# Editing a minibinder against a VapC family toxin

The target was a type II toxin-antitoxin system VapC family toxin from Cyanophyceae: MSHKKAYIDSGVLITAFQGIQSASIKAYQILNDENRQFASSRFVQLEVLPKATFNKQQEEIEFYETFFLAVNYWATDLEKIIQNAHEIAGTYGLAAMDALHVAAALQIRPLA

The starting binder had 65 residues: MSREKKRFKAYLKALLKDDDLPENERDVIEKVLNGEPLSEEEIEVLEELYEEFFVFTGDPNFLFQ

The two are predicted to dock like this:
């Protein structure tokens, strides 16, 4: 059976951890989908882990680290991602972190 | 336009630059970007593309606004 690849950004993880609203239910369903393989990047780690560490949120840190251990595909060519994000942000008017996530997702899509 | 919708539209526009993009996906992306209505089958294609890049904020009508 072919598995769907999904680039999971910071917002999905943060929303799923909080567990408070209807958006949390959707985020949690995505993360528990057994037919899905997850992709991520070190930019997602940078967005979620340092803040949780500074705030001493050990349960939150463990949630994120558990997710990162389950990631099947890492967008690892960071120089290419940054280069492409520059073009994406300049062309489509995205903030820097948004452009980095788009570039990372595009890098993942052709990988199997 | 929400930040997440803007990111998704940028992803779709970047996909159109890929010569290897499957034709069914290309057709759906072009319709979405032109504001054209989608069939039920085309909506399913769009939902699959959205799921590749999860930026959803919990609004079930986000993709069709």
């Amino acid at each position: 059976m072919s598995h769907k690849k999904a680039y999971i950004d910071s917002g999905v993880l943060i929303t799923a951890f909080q567990g408070i609203q209807s958006a949390s239910i959707k985020a949690y369903q995505i993360l528990n989908d057994e037919n899905r393989q997850f992709a991520s990047s070190r930019f997602v780690q940078l967005e979620v882990l340092p803040k949780a560490t500074f705030n001493k949120q050990q349960e939150e840190i463990e949630f994120y680290e558990t997710f990162f251990l389950a990631v099947n595909y890492w967008a690892t060519d960071l120089e290419k991602i940054i280069q492409n994000a520059h073009e994406i942000a300049g062309t489509y008017g995205l903030a820097a972190m948004d452009a980095l996530h788009v570039a990372a997702a595009l890098q993942i899509r052709p990988l199997a | 336009m929400s930040r997440e919708k803007k990111r998704f539209k940028a992803y779709l526009k970047a996909l159109l630059k890929d010569d290897d993009l499957p034709e069914n996906e290309r057709d759906v992306i072009e319709k979405v970007l032109n504001g054209e209505p989608l069939s039920e089958e085309e909506i399913e294609v769009l939902e699959e593309l959205y799921e590749e890049f999860f930026v959803f904020t919990g609004d079930p009508n986000f993709l069709f606004q």

All structures and binding effects here were computed, not measured, and may be mistaken.

The binder's first helix lay against target Tyr92, Leu94, Asp98 and the helix spanning Val102 to Leu106. Its third helix and the following loop met the target strand around Tyr7. Each candidate was compared with the template, the best design up to that point. Edited positions always belong to the binder.

## Phenylalanine 54 to isoleucine

Loop residue Phe54 rested against target Ala6, Ile8, Ile30 and Arg36. The edit was predicted to boost affinity greatly, and this candidate became the template.

Ile54 kept those contacts and added backbone hydrogen bonds to target Tyr7 and Asp9, while binder Val55 and Thr57 also reached the target. Isoleucine favors extended backbones, which probably helped the loop pair with the target strand.

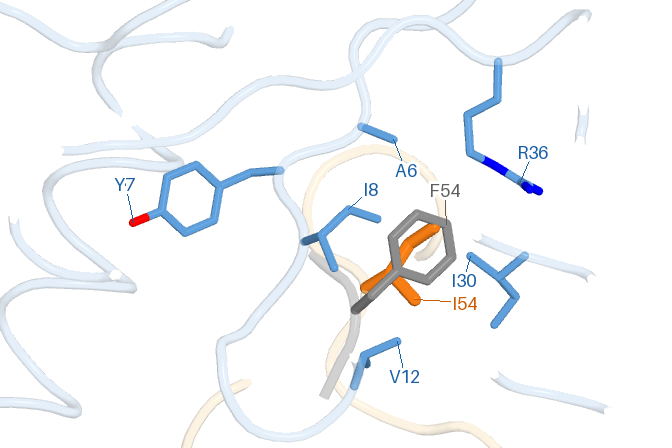
Phenylalanine 54 (gray) to isoleucine (orange), with target residues in blue, including Tyr7, Ile8 and Ile30. Only one of the repeated predictions is pictured each time, with dashes for its possible hydrogen bonds; the text follows the consensus of the predictions, so the two can differ.

## Lysine 13 to arginine

Lys13, in the first helix, leaned on target Tyr92. The edit pushed predicted binding essentially nowhere, so the template stayed. Arginine made the same contact, suggesting that either long side chain served.

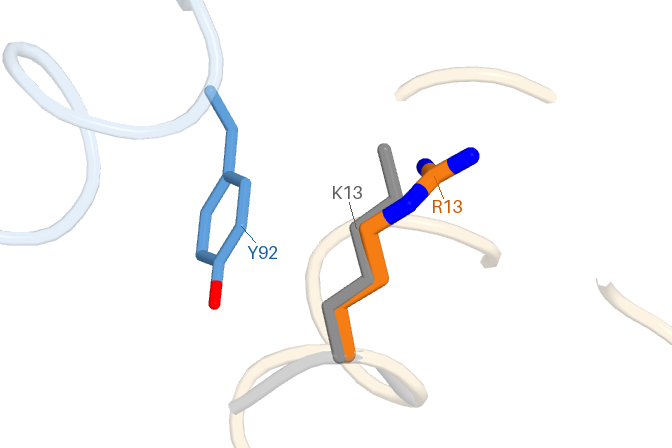
Lysine 13 to arginine beside target Tyr92.

## Glutamate 52 to aspartate

Glu52, in the third helix, packed and formed a salt bridge with target Arg109, and its backbone bonded to target Tyr7. Aspartate was predicted to leave a poorer binder and was dropped.

It kept both polar contacts and gained a bridge to target Lys4, but no longer packed against Arg109. The shorter side chain may have given up useful surface contact.

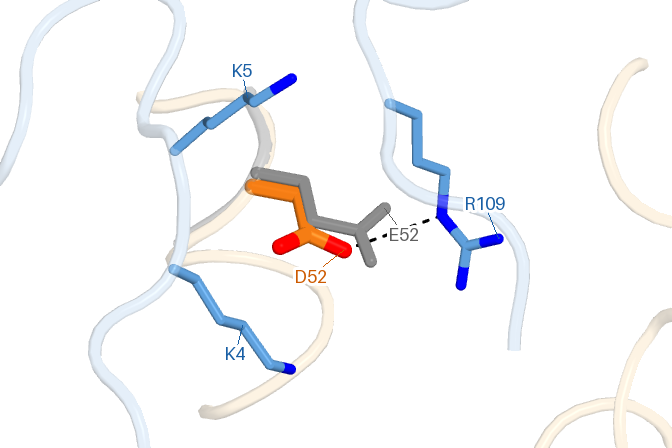
Glutamate 52 to aspartate near target Lys4 and Arg109.

## Alanine 14 to glycine

Ala14, in the first helix, touched target Leu106. With glycine, the binder was expected to bind equally well, and the template stood. The contact nearly vanished, so this methyl group apparently contributed little.

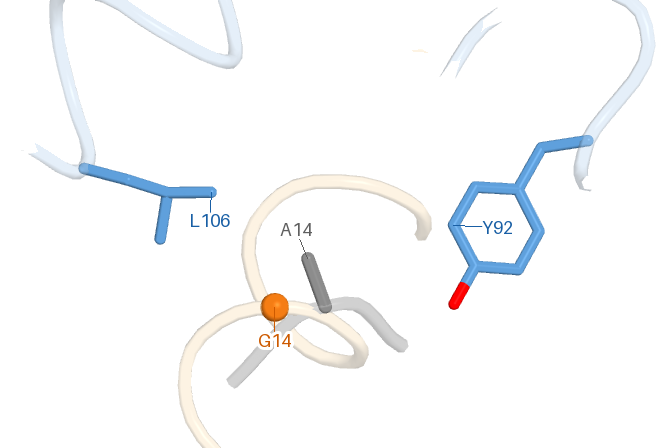
Alanine 14 to glycine near target Tyr92 and Leu106.

## Phenylalanine 56 to glutamine

In the template, loop residue Phe56 only grazed target Val12 and Ile30. The candidate was computed to bind about as tightly and was not adopted. Glutamine still brushed Val12, and the lost ring had probably been too peripheral to matter.

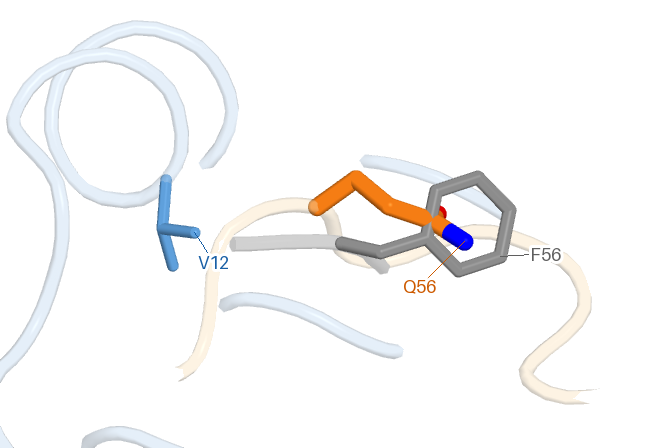
Phenylalanine 56 to glutamine beside target Val12.

## Alanine 10 to leucine

Ala10, in the first helix, sat against target Tyr92 and Leu94. Modelled in the complex, the leucine variant seemed a weaker binder and was set aside.

Leucine additionally reached target Ile88 and Val102, but binder Lys6 lost its hydrogen bond to the target Gly93 backbone and its contact with Leu94. The extra bulk may have shifted the helix, trading away existing interactions.

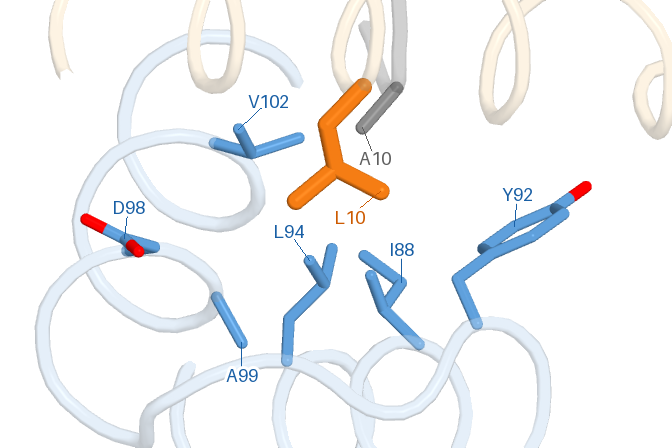
Leucine replacing alanine 10 among target Ile88, Tyr92, Leu94 and Val102.

## Tyrosine 11 to tryptophan and aspartate 18 to glutamate

Tyr11, in the first helix, covered target Val102, Ala105 and Leu106, while loop residue Asp18 had no lasting contact. The pair severely compromised predicted affinity and was discarded.

Trp11 lost Val102, and Glu18 merely skimmed Leu106. The larger ring may have fitted badly, though neither edit was tested alone.

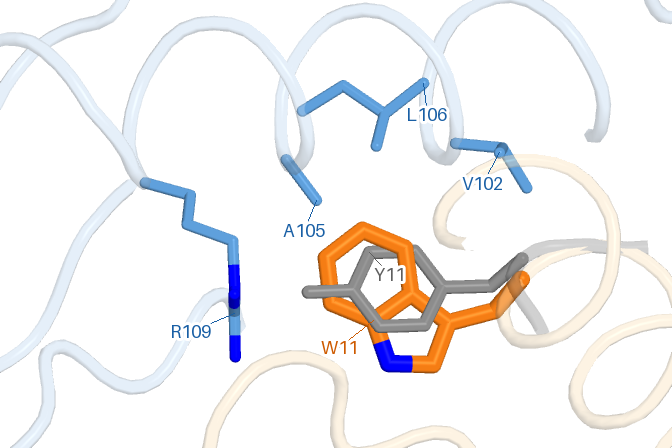
Tyrosine 11 to tryptophan against target Val102, Ala105 and Leu106.

## Alanine 10 to proline and glutamate 52 to arginine

Binder Ala10 touched target Tyr92 and Leu94, and binder Glu52 paired with target Arg109. These edits pushed predicted binding sharply downward and were not kept.

Pro10 retained its contacts, but binder Lys6 again lost its hold. Arg52 gave up the salt bridge and touched target Pro110. Helix distortion by proline, the charge reversal, or both could have been responsible.

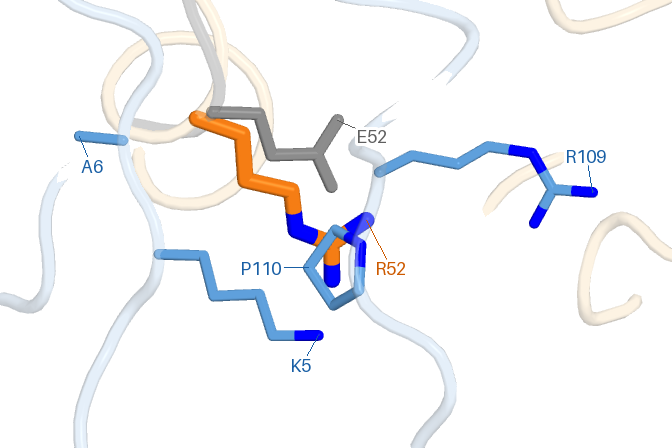
Glutamate 52 to arginine near target Arg109 and Pro110.

## Tyrosine 11 to asparagine and glutamate 25 to aspartate

Tyr11 lay on the target's hydrophobic patch, and Glu25, in the second helix, bridged to target Arg109. The edits were predicted to leave a far poorer binder, so the template remained.

The complex could not be modelled reliably, leaving no contacts to interpret. Small, polar asparagine would plausibly suit that patch poorly, but the edits could not be separated.

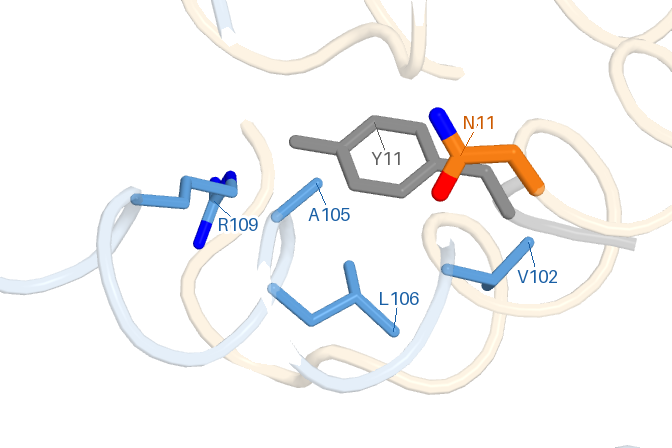
Tyrosine 11 to asparagine, with target Val102, Ala105 and Leu106.

## Lysine 17 to arginine

Lys17, in the first helix, lightly touched target Glu87, Thr91 and Tyr92. With arginine, the binder was expected to bind equally well, and the edit was left out. Arg17 only brushed Thr91 and Tyr92, consistent with a tolerant edge position.

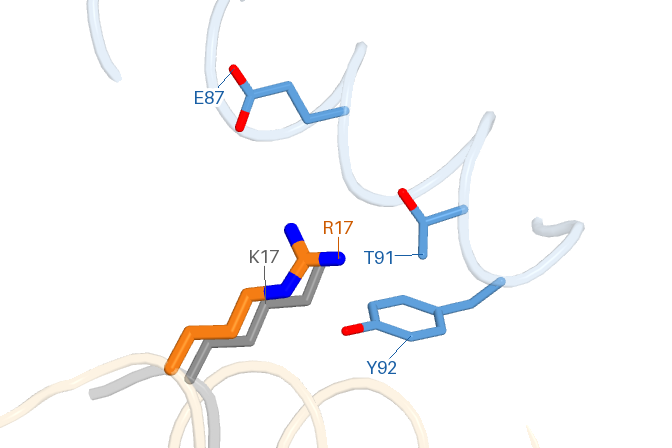
Lysine 17 to arginine near target Glu87, Thr91 and Tyr92.

## Arginine 7 to isoleucine and leucine 21 to arginine

Arg7, in the first helix, formed salt bridges with target Asp9 and Asp98, while loop residue Leu21 grazed target Arg109. The candidate was computed to be a tighter binder and became the template.

Ile7 packed against Asp98, and binder Arg3, already paired with Asp98, picked up Asp9. Arg21 sat near the like-charged Arg109, which lost its bridge to binder Glu25. Perhaps one arginine served the acidic pair better than two, but this candidate could not apportion the credit.

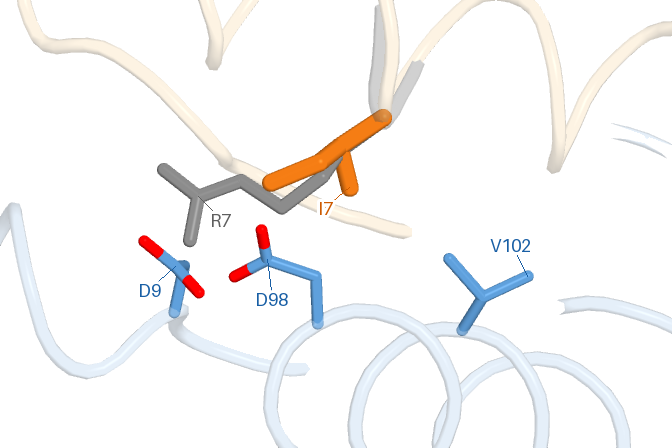
Arginine 7 to isoleucine near target Asp9, Asp98 and Val102.

## Tyrosine 11 to valine and valine 55 to threonine

Tyr11 now rested on target Ala105 and Leu106, and loop residue Val55 on target Asp9. The modelled variant seemed a much weaker binder and was dropped.

Val11 touched Val102 instead, Thr55 hardly reached Asp9, and binder Leu15 lost target Leu106. Reduced hydrophobic coverage was a plausible cause, though either edit could have contributed.

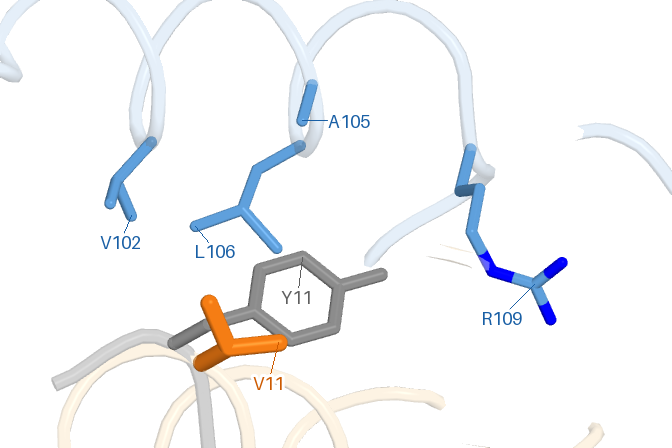
Tyrosine 11 to valine near target Val102, Ala105 and Leu106.

## Alanine 14 to glutamate and glutamate 48 to aspartate

Ala14 touched target Leu106, and Glu48, in the third helix, bridged to target Lys4. The pair spared predicted affinity without improving it, so the template stood.

Glu14 added packing against target Ile88 and Tyr92 and a hydrogen bond to the latter, while Asp48 lost its bridge. Gains and losses may have cancelled.

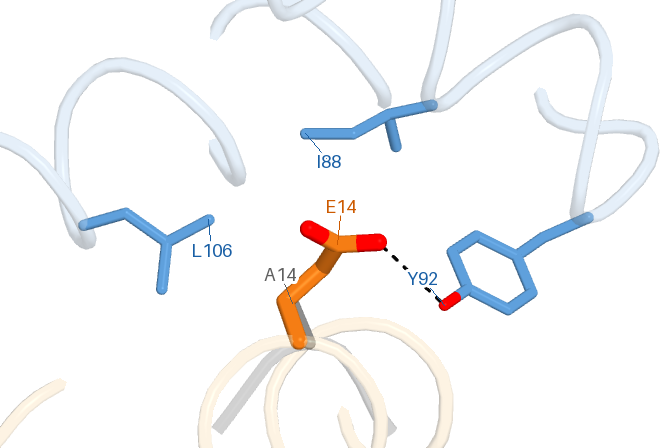
Alanine 14 to glutamate among target Ile88, Tyr92 and Leu106.

## Phenylalanine 53 to tryptophan

Loop residue Phe53 nestled among target Tyr7, His101, Val102 and Ala105. Tryptophan pushed predicted binding far downward and was discarded.

It touched the same residues, but binder Ile54 lost its backbone bond to target Asp9, and binder Arg3 lost its bridge there. The bigger ring probably displaced the loop from the strand.

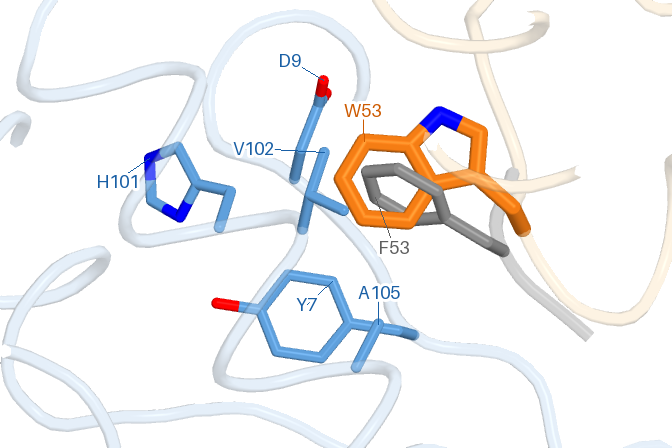
Phenylalanine 53 to tryptophan among target Tyr7, His101, Val102 and Ala105.

## Glutamate 51 to aspartate

Glu51, in the third helix, paired with target Arg36. Aspartate was predicted to leave binding about unchanged and was not carried forward. It kept that bridge and added one to target Lys4, suggesting that either acid sufficed.

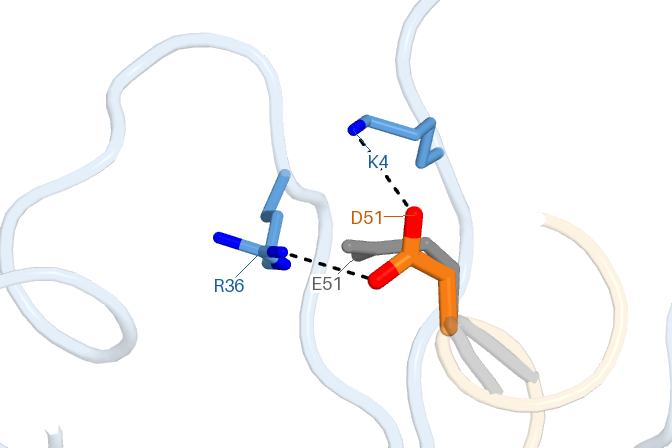
Glutamate 51 to aspartate near target Lys4 and Arg36.

## Isoleucine 7 to glutamate and arginine 21 to leucine

Ile7 lay against target Asp98, and Arg21 near target Arg109. With both edits, the binder was expected to bind equally well, and the template stayed.

Glu7 still touched Asp98, despite the like charges of target Asp9 and Asp98. With Leu21 restored, binder Glu25 and Leu15 regained Arg109, which might have offset some repulsion.

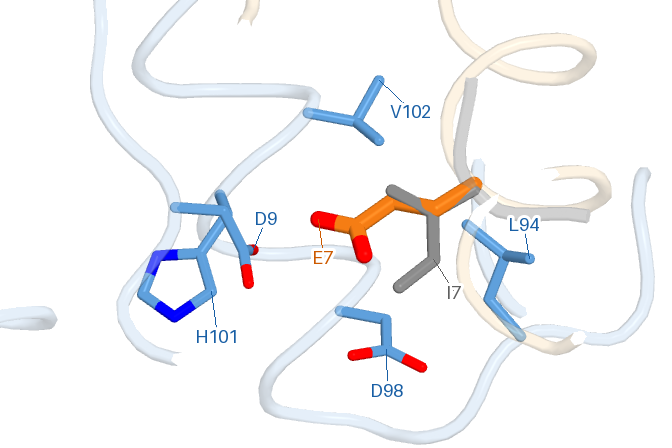
Isoleucine 7 to glutamate near target Asp9 and Asp98.

## Isoleucine 7 to glutamate

Here Ile7, which touched target Asp98, changed alone. The candidate was computed to bind about as tightly as the template, which was retained.

Glu7 packed against target Asp98 and Val102, and the contacts did not explain why its charge was tolerated. Since position 21 made little apparent difference alongside Glu7, the earlier gain probably came from removing Arg7.

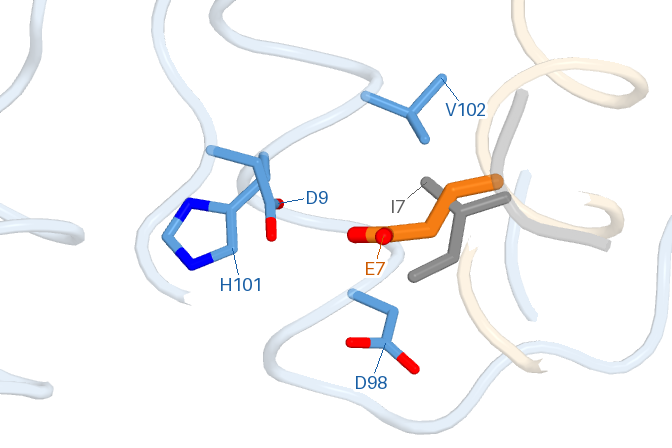
Glutamate replacing isoleucine 7 beside target Asp9, Asp98 and Val102.

## The resulting design

The best design carried phenylalanine 54 to isoleucine, arginine 7 to isoleucine and leucine 21 to arginine: MSREKKIFKAYLKALLKDDDRPENERDVIEKVLNGEPLSEEEIEVLEELYEEFIVFTGDPNFLFQ

It was predicted to bind far better than the start, with a confidently modelled interface.

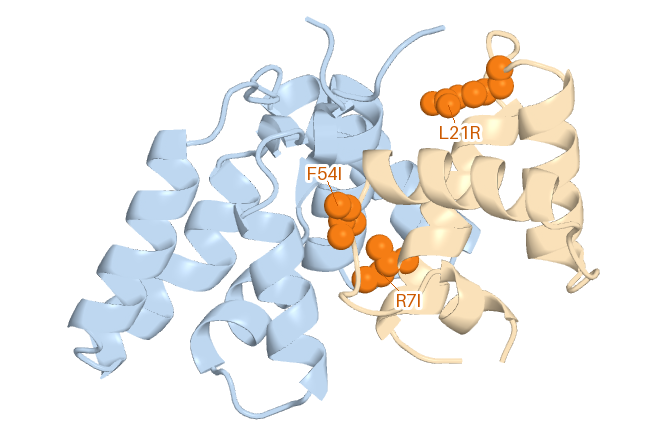
The final complex, with the target pale blue, the binder pale orange and the changed side chains as orange spheres.

## What this target wants

The predictions favored a binder loop paired backbone to backbone with target Tyr7 and Asp9, with isoleucine at binder position 54 and phenylalanine, rather than bulkier tryptophan, at 53. Just before the loop, they preferred glutamate to aspartate at 52 and accepted either at 51.

In the binder's first helix, they favored small alanine at 10, with Lys6 holding target Gly93 and Arg3 serving the target's acidic pair. Tyr11 appeared worth keeping on the hydrophobic patch, although every unfavorable replacement came with a second edit. Position 7 seemed better with isoleucine or glutamate than with arginine, while 13, 14, 17 and 56 tolerated the changes tried.

Above all, the predictions argued against added bulk at positions 10 and 53, where larger side chains cost their neighbors hydrogen bonds to the target backbone.